# Interface changes in a minibinder designed against ParE

Target, plasmid stabilization system protein ParE from an unclassified Dysgonomonas: MEIIWTKRAVMHLEDIHKFYEEKNPSAANRLYNDLIDSVEPLKDFPQMAQIEPALKFFQKEYRALVVKKTFKIVYYTNRNKIYIVAVLDCRQNPKTNKSKVK

Starting minibinder, 91 residues: NNMNKKELRKEIRELLKIVKEAAKNVEKEASKYDPDTPRGNELSTFLQLMKFMIEVLKEDLADPDASEEELKKIKERAKKIYEQYLRIINQ

Predicted complex (target, then binder):
Amino acid sequence: MEIIWTKRAVMHLEDIHKFYEEKNPSAANRLYNDLIDSVEPLKDFPQMAQIEPALKFFQKEYRALVVKKTFKIVYYTNRNKIYIVAVLDCRQNPKTNKSKVK
Amino acid sequence: NNMNKKELRKEIRELLKIVKEAAKNVEKEASKYDPDTPRGNELSTFLQLMKFMIEVLKEDLADPDASEEELKKIKERAKKIYEQYLRIINQ
Repeated sequence: MEIIWTKRAVMHLEDIHKFYEEKNPSAANRLYNDLIDSVEPLKDFPQMAQIEPALKFFQKEYRALVVKKTFKIVYYTNRNKIYIVAVLDCRQNPKTNKSKVK
Repeated sequence: NNMNKKELRKEIRELLKIVKEAAKNVEKEASKYDPDTPRGNELSTFLQLMKFMIEVLKEDLADPDASEEELKKIKERAKKIYEQYLRIINQ
């Protein structure tokens, strides 16, 4: 199966990289590559992630692959293609992180 | 019918404003918790899912050729997002 990264998913990935780069550029680069690499098993197992319950009322059957405990990669399949439509950082709360850490 | 579609688009825009305001409220509530706590993780995860859902609905609404049936579906999905918000925020 072919993996297609949507413009939105690429923007999410770039925003994540930019956010973590300010803290540790090397760790941000590893995270970026790890997120990209995490979708490769979908080529063989396109239904390995569960349907995302919050997204069930949409027409597309959105699934969310959990990566490193705190990231969700949202995708759906159509014919012989896998569409990566979002990369969500579920721990990122800029206001909470800033106030609690500092 | 063009009058029905114009009215539906207006209603959807108003609903999306309400949903965007709800997302801001989730963000404020999430900021009260450590994201590593169950409640903090739930709120932060839902916030990111809300933002994704809002983006999808805005893209669907931007189609100038959307049918009345498609617009009704967009409206119903906007209402569903708000219902999910009410359930999450009232826990």

The site centred on a hydrophobic surface formed by target L55, F57, F58, Y62, V74, V85, A86 and L88, bordered by R8 and the C90–K95 loop. Binder helix 2 crossed this surface, helix 3 lay against target F57 and F58, and helix 1 and the segment after it met the C90–K95 loop.

All structures and binding outcomes were computed, not measured in the laboratory. Each mutant was made from, and compared with, the working design, meaning the best design up to that point.

## The charged rim

K28E changed a helix 1 lysine that had no steady target contact. In the prediction, the mutant looked like neither a better nor a worse binder than the starting design. E28 formed a salt bridge with target K95, but such pairs often gain little in competition with water.

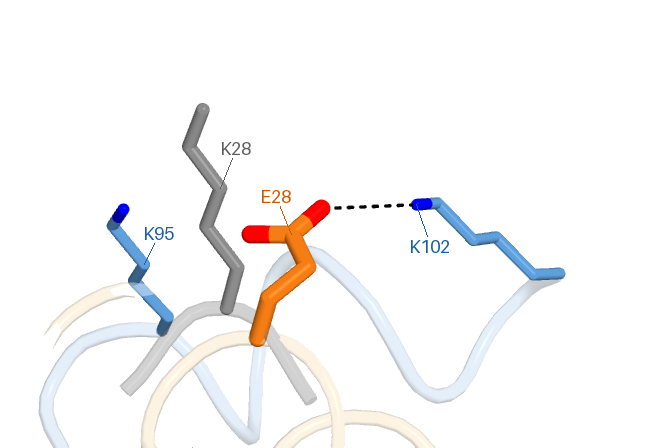
K28E near target K95 and K102, with the old side chain gray, the new one orange and target residues blue. In every panel, a dashed line is a polar contact in that particular model; only those that persist from model to model count as bonds in the text.

D36N neutralized a loop aspartate that formed a salt bridge with target R91. The modelled complex appeared about as stable as before. N36 hydrogen-bonded to the same arginine, which may have compensated.

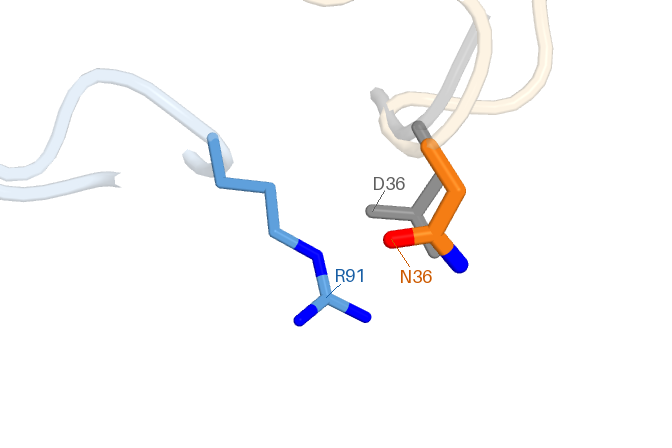
D36N beside target R91.

E55Q neutralized a helix 2 glutamate salt-bridged to target R8. The mutant was predicted to associate less readily. Q55 still touched R8, suggesting that the negative charge was what mattered. None of these rim changes was kept.

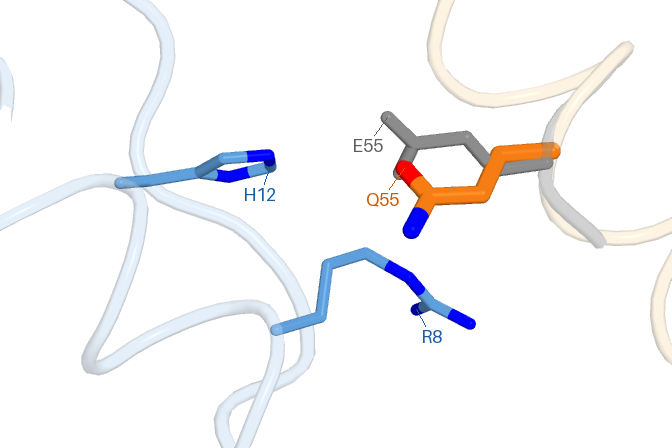
E55Q with target R8 and H12.

## The aromatic loop and central pocket

R77F replaced a helix 3 arginine that lay against target F57 and F58 and hydrogen-bonded to the F57 backbone. The change seemed to hurt predicted binding. F77 met both rings without that bond, and its rigid bulk may have fitted poorly.

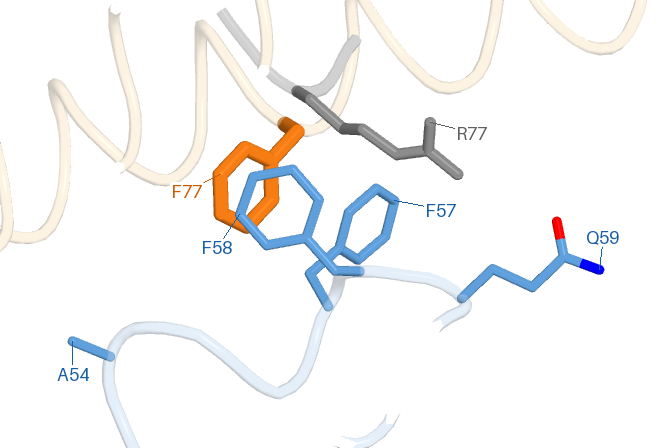
R77F with target A54, F57, F58 and Q59.

F52L altered the helix 2 residue nestled among target R8, L55, Y62, V74, V85 and A86. The mutant looked like a far worse binder in the model. It could not be placed reliably on the target, plausibly because leucine was too small to fill the pocket.

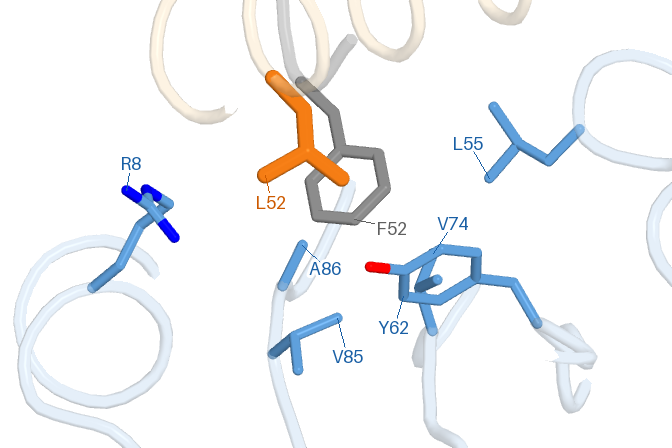
F52L among target R8, L55, Y62, V74, V85 and A86.

R77I again replaced the arginine that met target F57, its backbone and F58. The modelled complex appeared more stable, and this mutant became the working design. I77 retained both ring contacts, although the hydrogen bond and the packing of binder Q84 against target F57 were lost. A side chain smaller than arginine or phenylalanine may have fitted more easily.

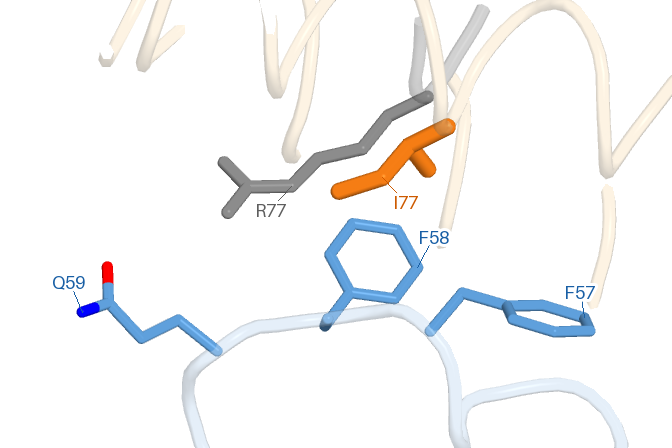
R77I with target F57, F58 and Q59.

## Target R8 and the C90–K95 loop

E55R reversed the charge of a glutamate that now only grazed target R8. The mutant was predicted to associate far less readily and was discarded. No dependable binding arrangement emerged. Repulsion from R8 was a likely cause, consistent with the milder cost of E55Q.

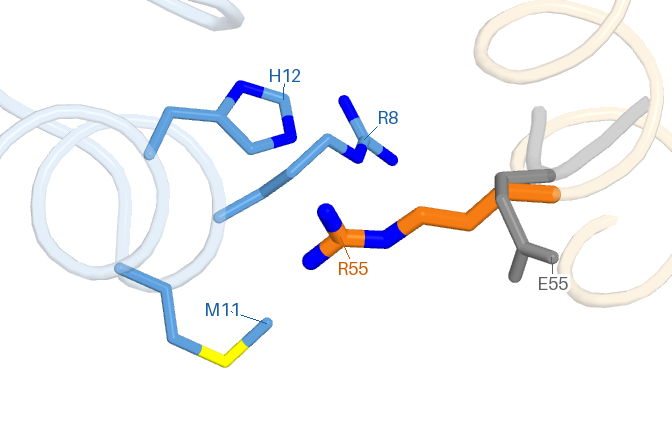
E55R, laid onto the earlier design's pose, with target R8, M11 and H12.

E7I+E27A+S44Y+I77E spanned all three helices. Binder E7 had no steady contact, E27 and S44 brushed target N93 and C90 respectively, and I77 lay against target F57 and F58. Together the changes seemed to help predicted binding, and all were carried forward.

Y44 extended along target C90, R91, Q92 and N93, and the A27 backbone hydrogen-bonded to N93. E77 kept the ring contacts, while I7 had no steady partner. Binder Q48 also gained target D89 and C90, and binder M53 gained target F57. Fuller coverage of the loop may have explained the gain, but no single change could be credited.

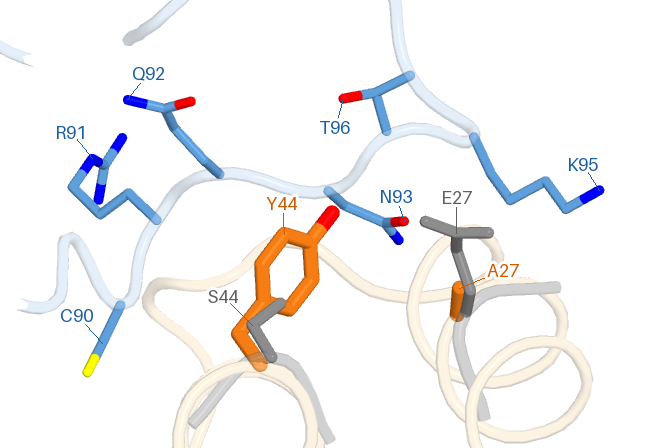
S44Y and E27A with target C90, R91, Q92, N93, K95 and T96.

Q48N shortened a helix 2 residue that touched target L88, D89 and C90 and hydrogen-bonded to the Q92 backbone. The mutant looked like a worse binder in the prediction and was dropped. N48 bonded to the backbones of target D89 and Q92 and, like binder L47, reached target P94, but binder A27 lost its bond to target N93. The shorter amide may have drawn the loop into a poorer overall fit.

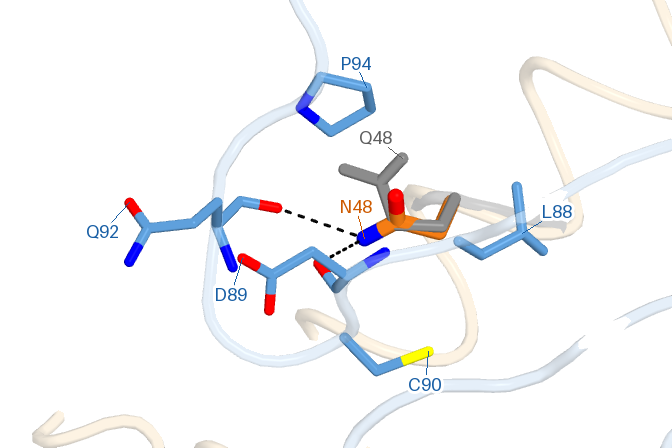
Q48N with target L88, D89, C90, Q92 and P94.

## The central pocket and its flanks

K28E+D36S+L49M+F52L combined rim and pocket changes. Binder K28 had brushed target K95, D36 had paired with target R91, L49 had touched target E52, L55 and L88, and F52 had filled the pocket. The modelled complex appeared far less stable, and the set was rejected.

The binder shifted, and neither E28 nor S36 held a steady contact. M49 additionally reached target A54, but L52 fell short of target L55, Y62 and V85. The earlier result for F52L alone made it a likely contributor.

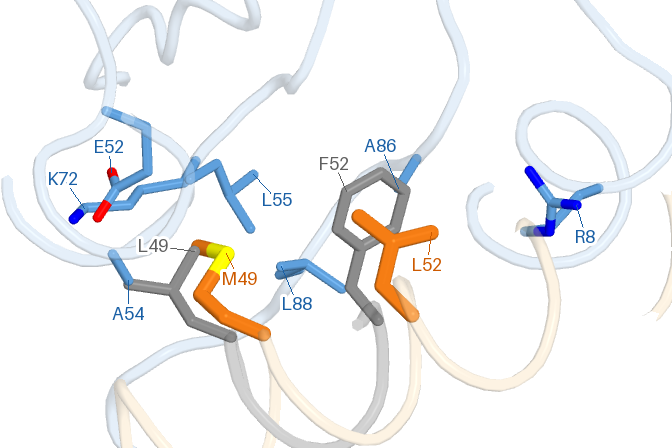
F52L and L49M with target R8, E52, A54, L55, K72, A86 and L88.

E59L removed a helix 2 salt bridge to target R8. The mutant was predicted to associate far less readily and was not kept. L59 scarcely reached the arginine, and renewed contact between binder Q84 and target F57 apparently could not replace the charge pair.

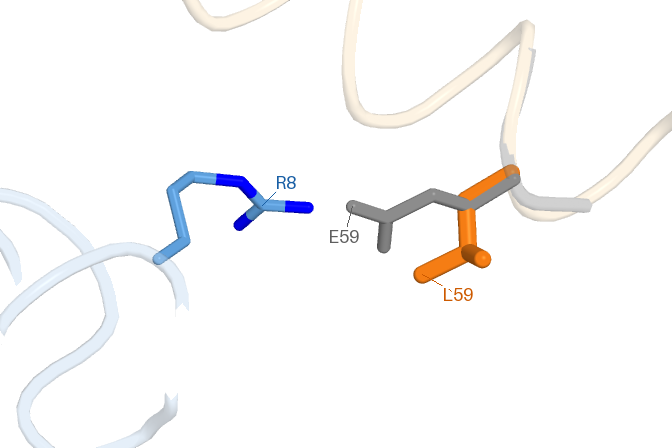
E59L beside target R8.

I81F enlarged a helix 3 residue resting against target F57. The change seemed to hurt predicted binding and was dropped. F81 met target F58 instead, while binder V56 and L57 lost that ring and binder M53 lost target F57. Despite new contacts elsewhere with target A54 and Q59, the larger side chain probably crowded out its neighbours.

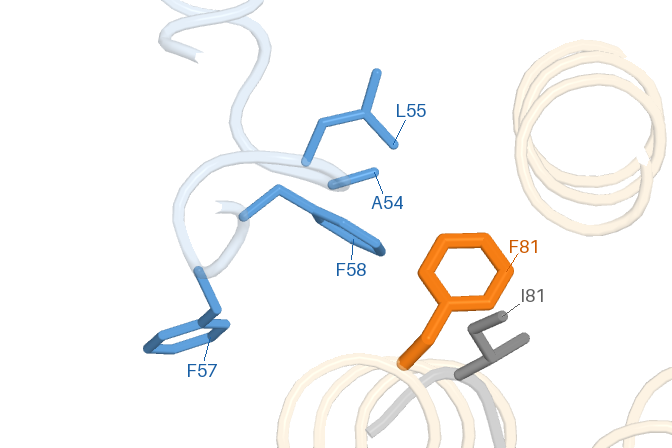
I81F with target A54, L55, F57 and F58.

## Helix 1 at target N93

A30L enlarged an alanine in marginal contact with target N93. The mutant looked like a far worse binder in the model and was discarded. L30 found no steady partner, and although binder E55 gained a hydrogen bond to target H12, binder A27 lost target N93, and binder P35 and D36 lost target R91. The added bulk may have pushed the loop away.

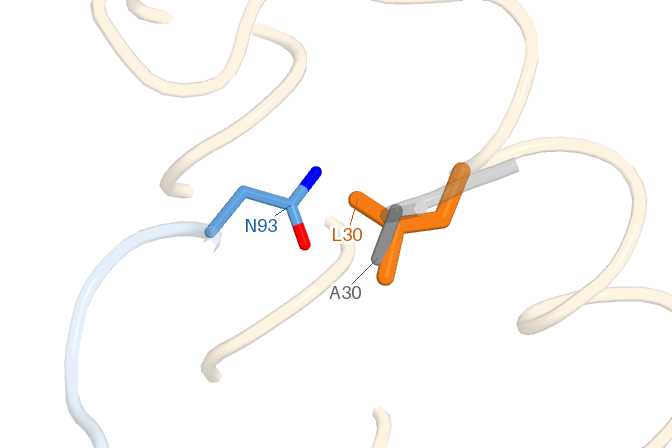
A30L beside target N93.

A27S added a hydroxyl to the residue whose backbone bonded to target N93. The modelled complex appeared about as stable as that of the working design, so alanine stayed. S27 kept that bond and added another to N93, perhaps only repaying the cost of shedding water.

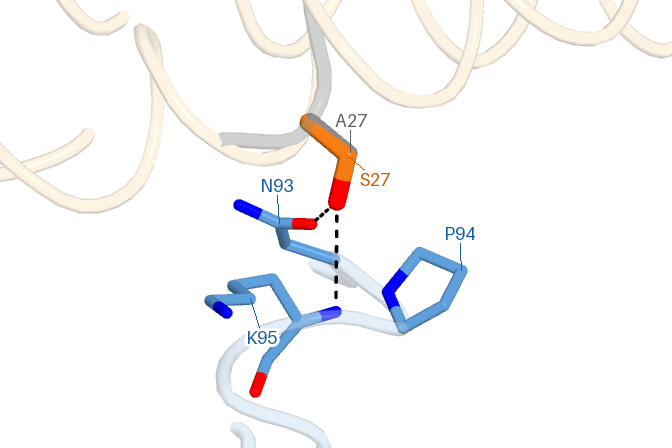
A27S with target N93, P94 and K95.

## Helices 2 and 3 at target F57–Q59

Q48D+M53L+K73E+E77A altered both helices. Binder Q48 had engaged target L88–C90 and Q92, M53 had touched target L55, F57 and F58, K73 had hydrogen-bonded to target Q59, and E77 had met both rings. The mutant was predicted to associate far less readily and was rejected. With no reliable placement, contacts could not explain the result, although shortening residue 48 had already been unfavourable in Q48N.

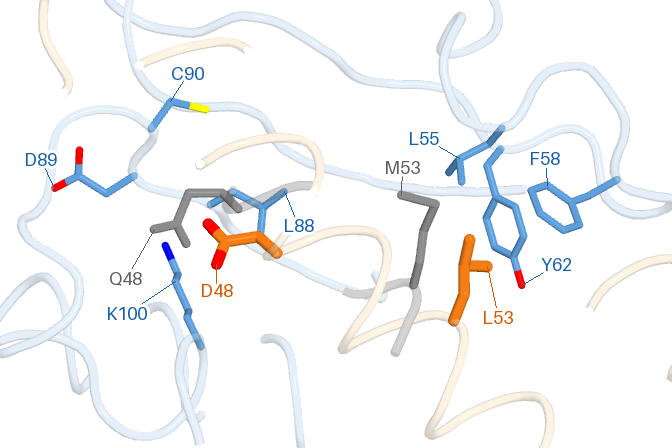
Q48D and M53L with target L55, F58, Y62, L88, D89 and C90.

I81D introduced a charge where isoleucine had rested against target F57. The change seemed to hurt predicted binding severely and was not kept. D81 hardly reached the ring, probably because a short carboxylate suited this nonpolar setting poorly.

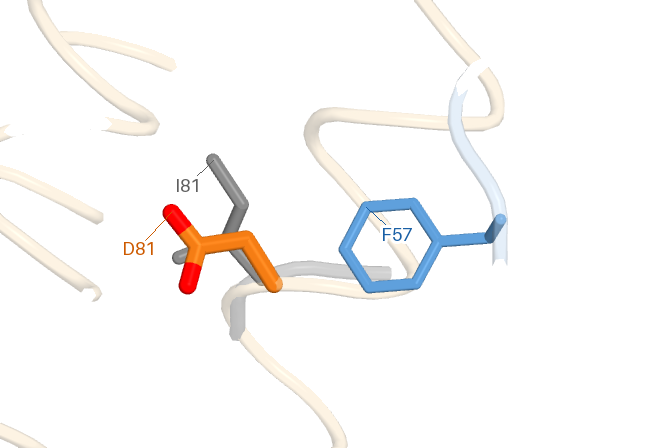
I81D beside target F57.

K80P replaced a helix 3 lysine that also touched target F57. The mutant looked like a better binder in the prediction and became the working design. P80 kept the contact, and binder E77 gained a hydrogen bond to the target Q59 backbone. Binder K73 lost its bond to Q59, and binder M53 and E77 left F57. Proline usually disrupts helices, but here a local distortion may have seated helix 3 more favourably.

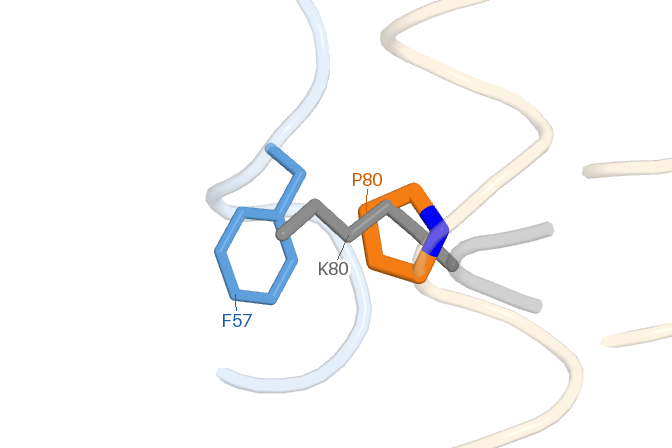
K80P beside target F57.

E77I restored isoleucine where glutamate now touched target F58 and bonded to the Q59 backbone. The modelled complex appeared less stable, so E77 stayed. I77 kept only the F58 contact. Isoleucine had earlier improved on arginine, but in this setting glutamate probably offered more by both packing and hydrogen bonding.

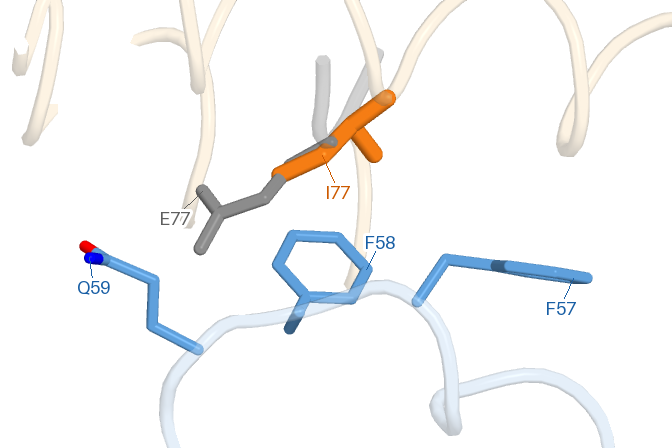
E77I with target F57, F58 and Q59.

## The whole interface

The best design carried E7I+E27A+S44Y+R77E+K80P and was predicted to bind far better than the starting design, with a confidently modelled interface.

Final sequence: NNMNKKILRKEIRELLKIVKEAAKNVAKEASKYDPDTPRGNELYTFLQLMKFMIEVLKEDLADPDASEEELKKIKEEAKPIYEQYLRIINQ

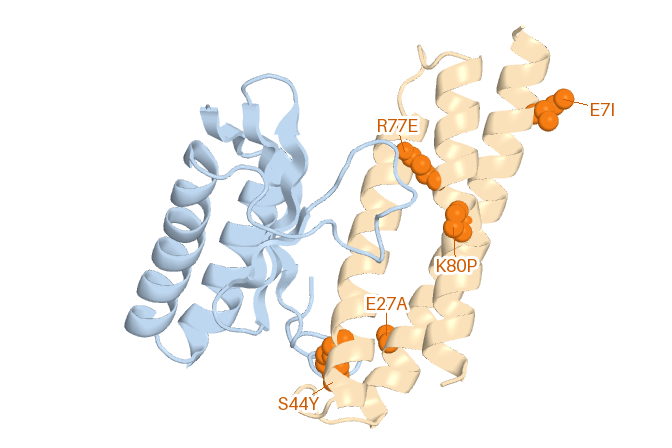
The final complex, with the target pale blue, the binder pale orange and side chains that differ from the start as orange spheres.

The predictions favoured a binder anchored by helix 2, with aromatic F52 in the pocket, nonpolar L49, M53, V56 and L57 around it, and acidic residues at 59 and 55 near target R8. Along the target's C90–K95 loop, they favoured the reach of glutamine at binder position 48 and a small residue at 30. Binder Y44 and A27 also engaged this loop, although they were introduced only as part of a group. Near target F57–Q59, the preferred binder combination was P80, a hydrogen-bonding E77 and aliphatic I81.

The predictions disfavoured shrinking binder residue 52 or 48, removing or reversing the negative charge near target R8, adding bulk at binder position 30, and placing a ring or an acid at 81. Extra polar contacts at the rim, from binder positions 27 and 28, brought no clear predicted benefit.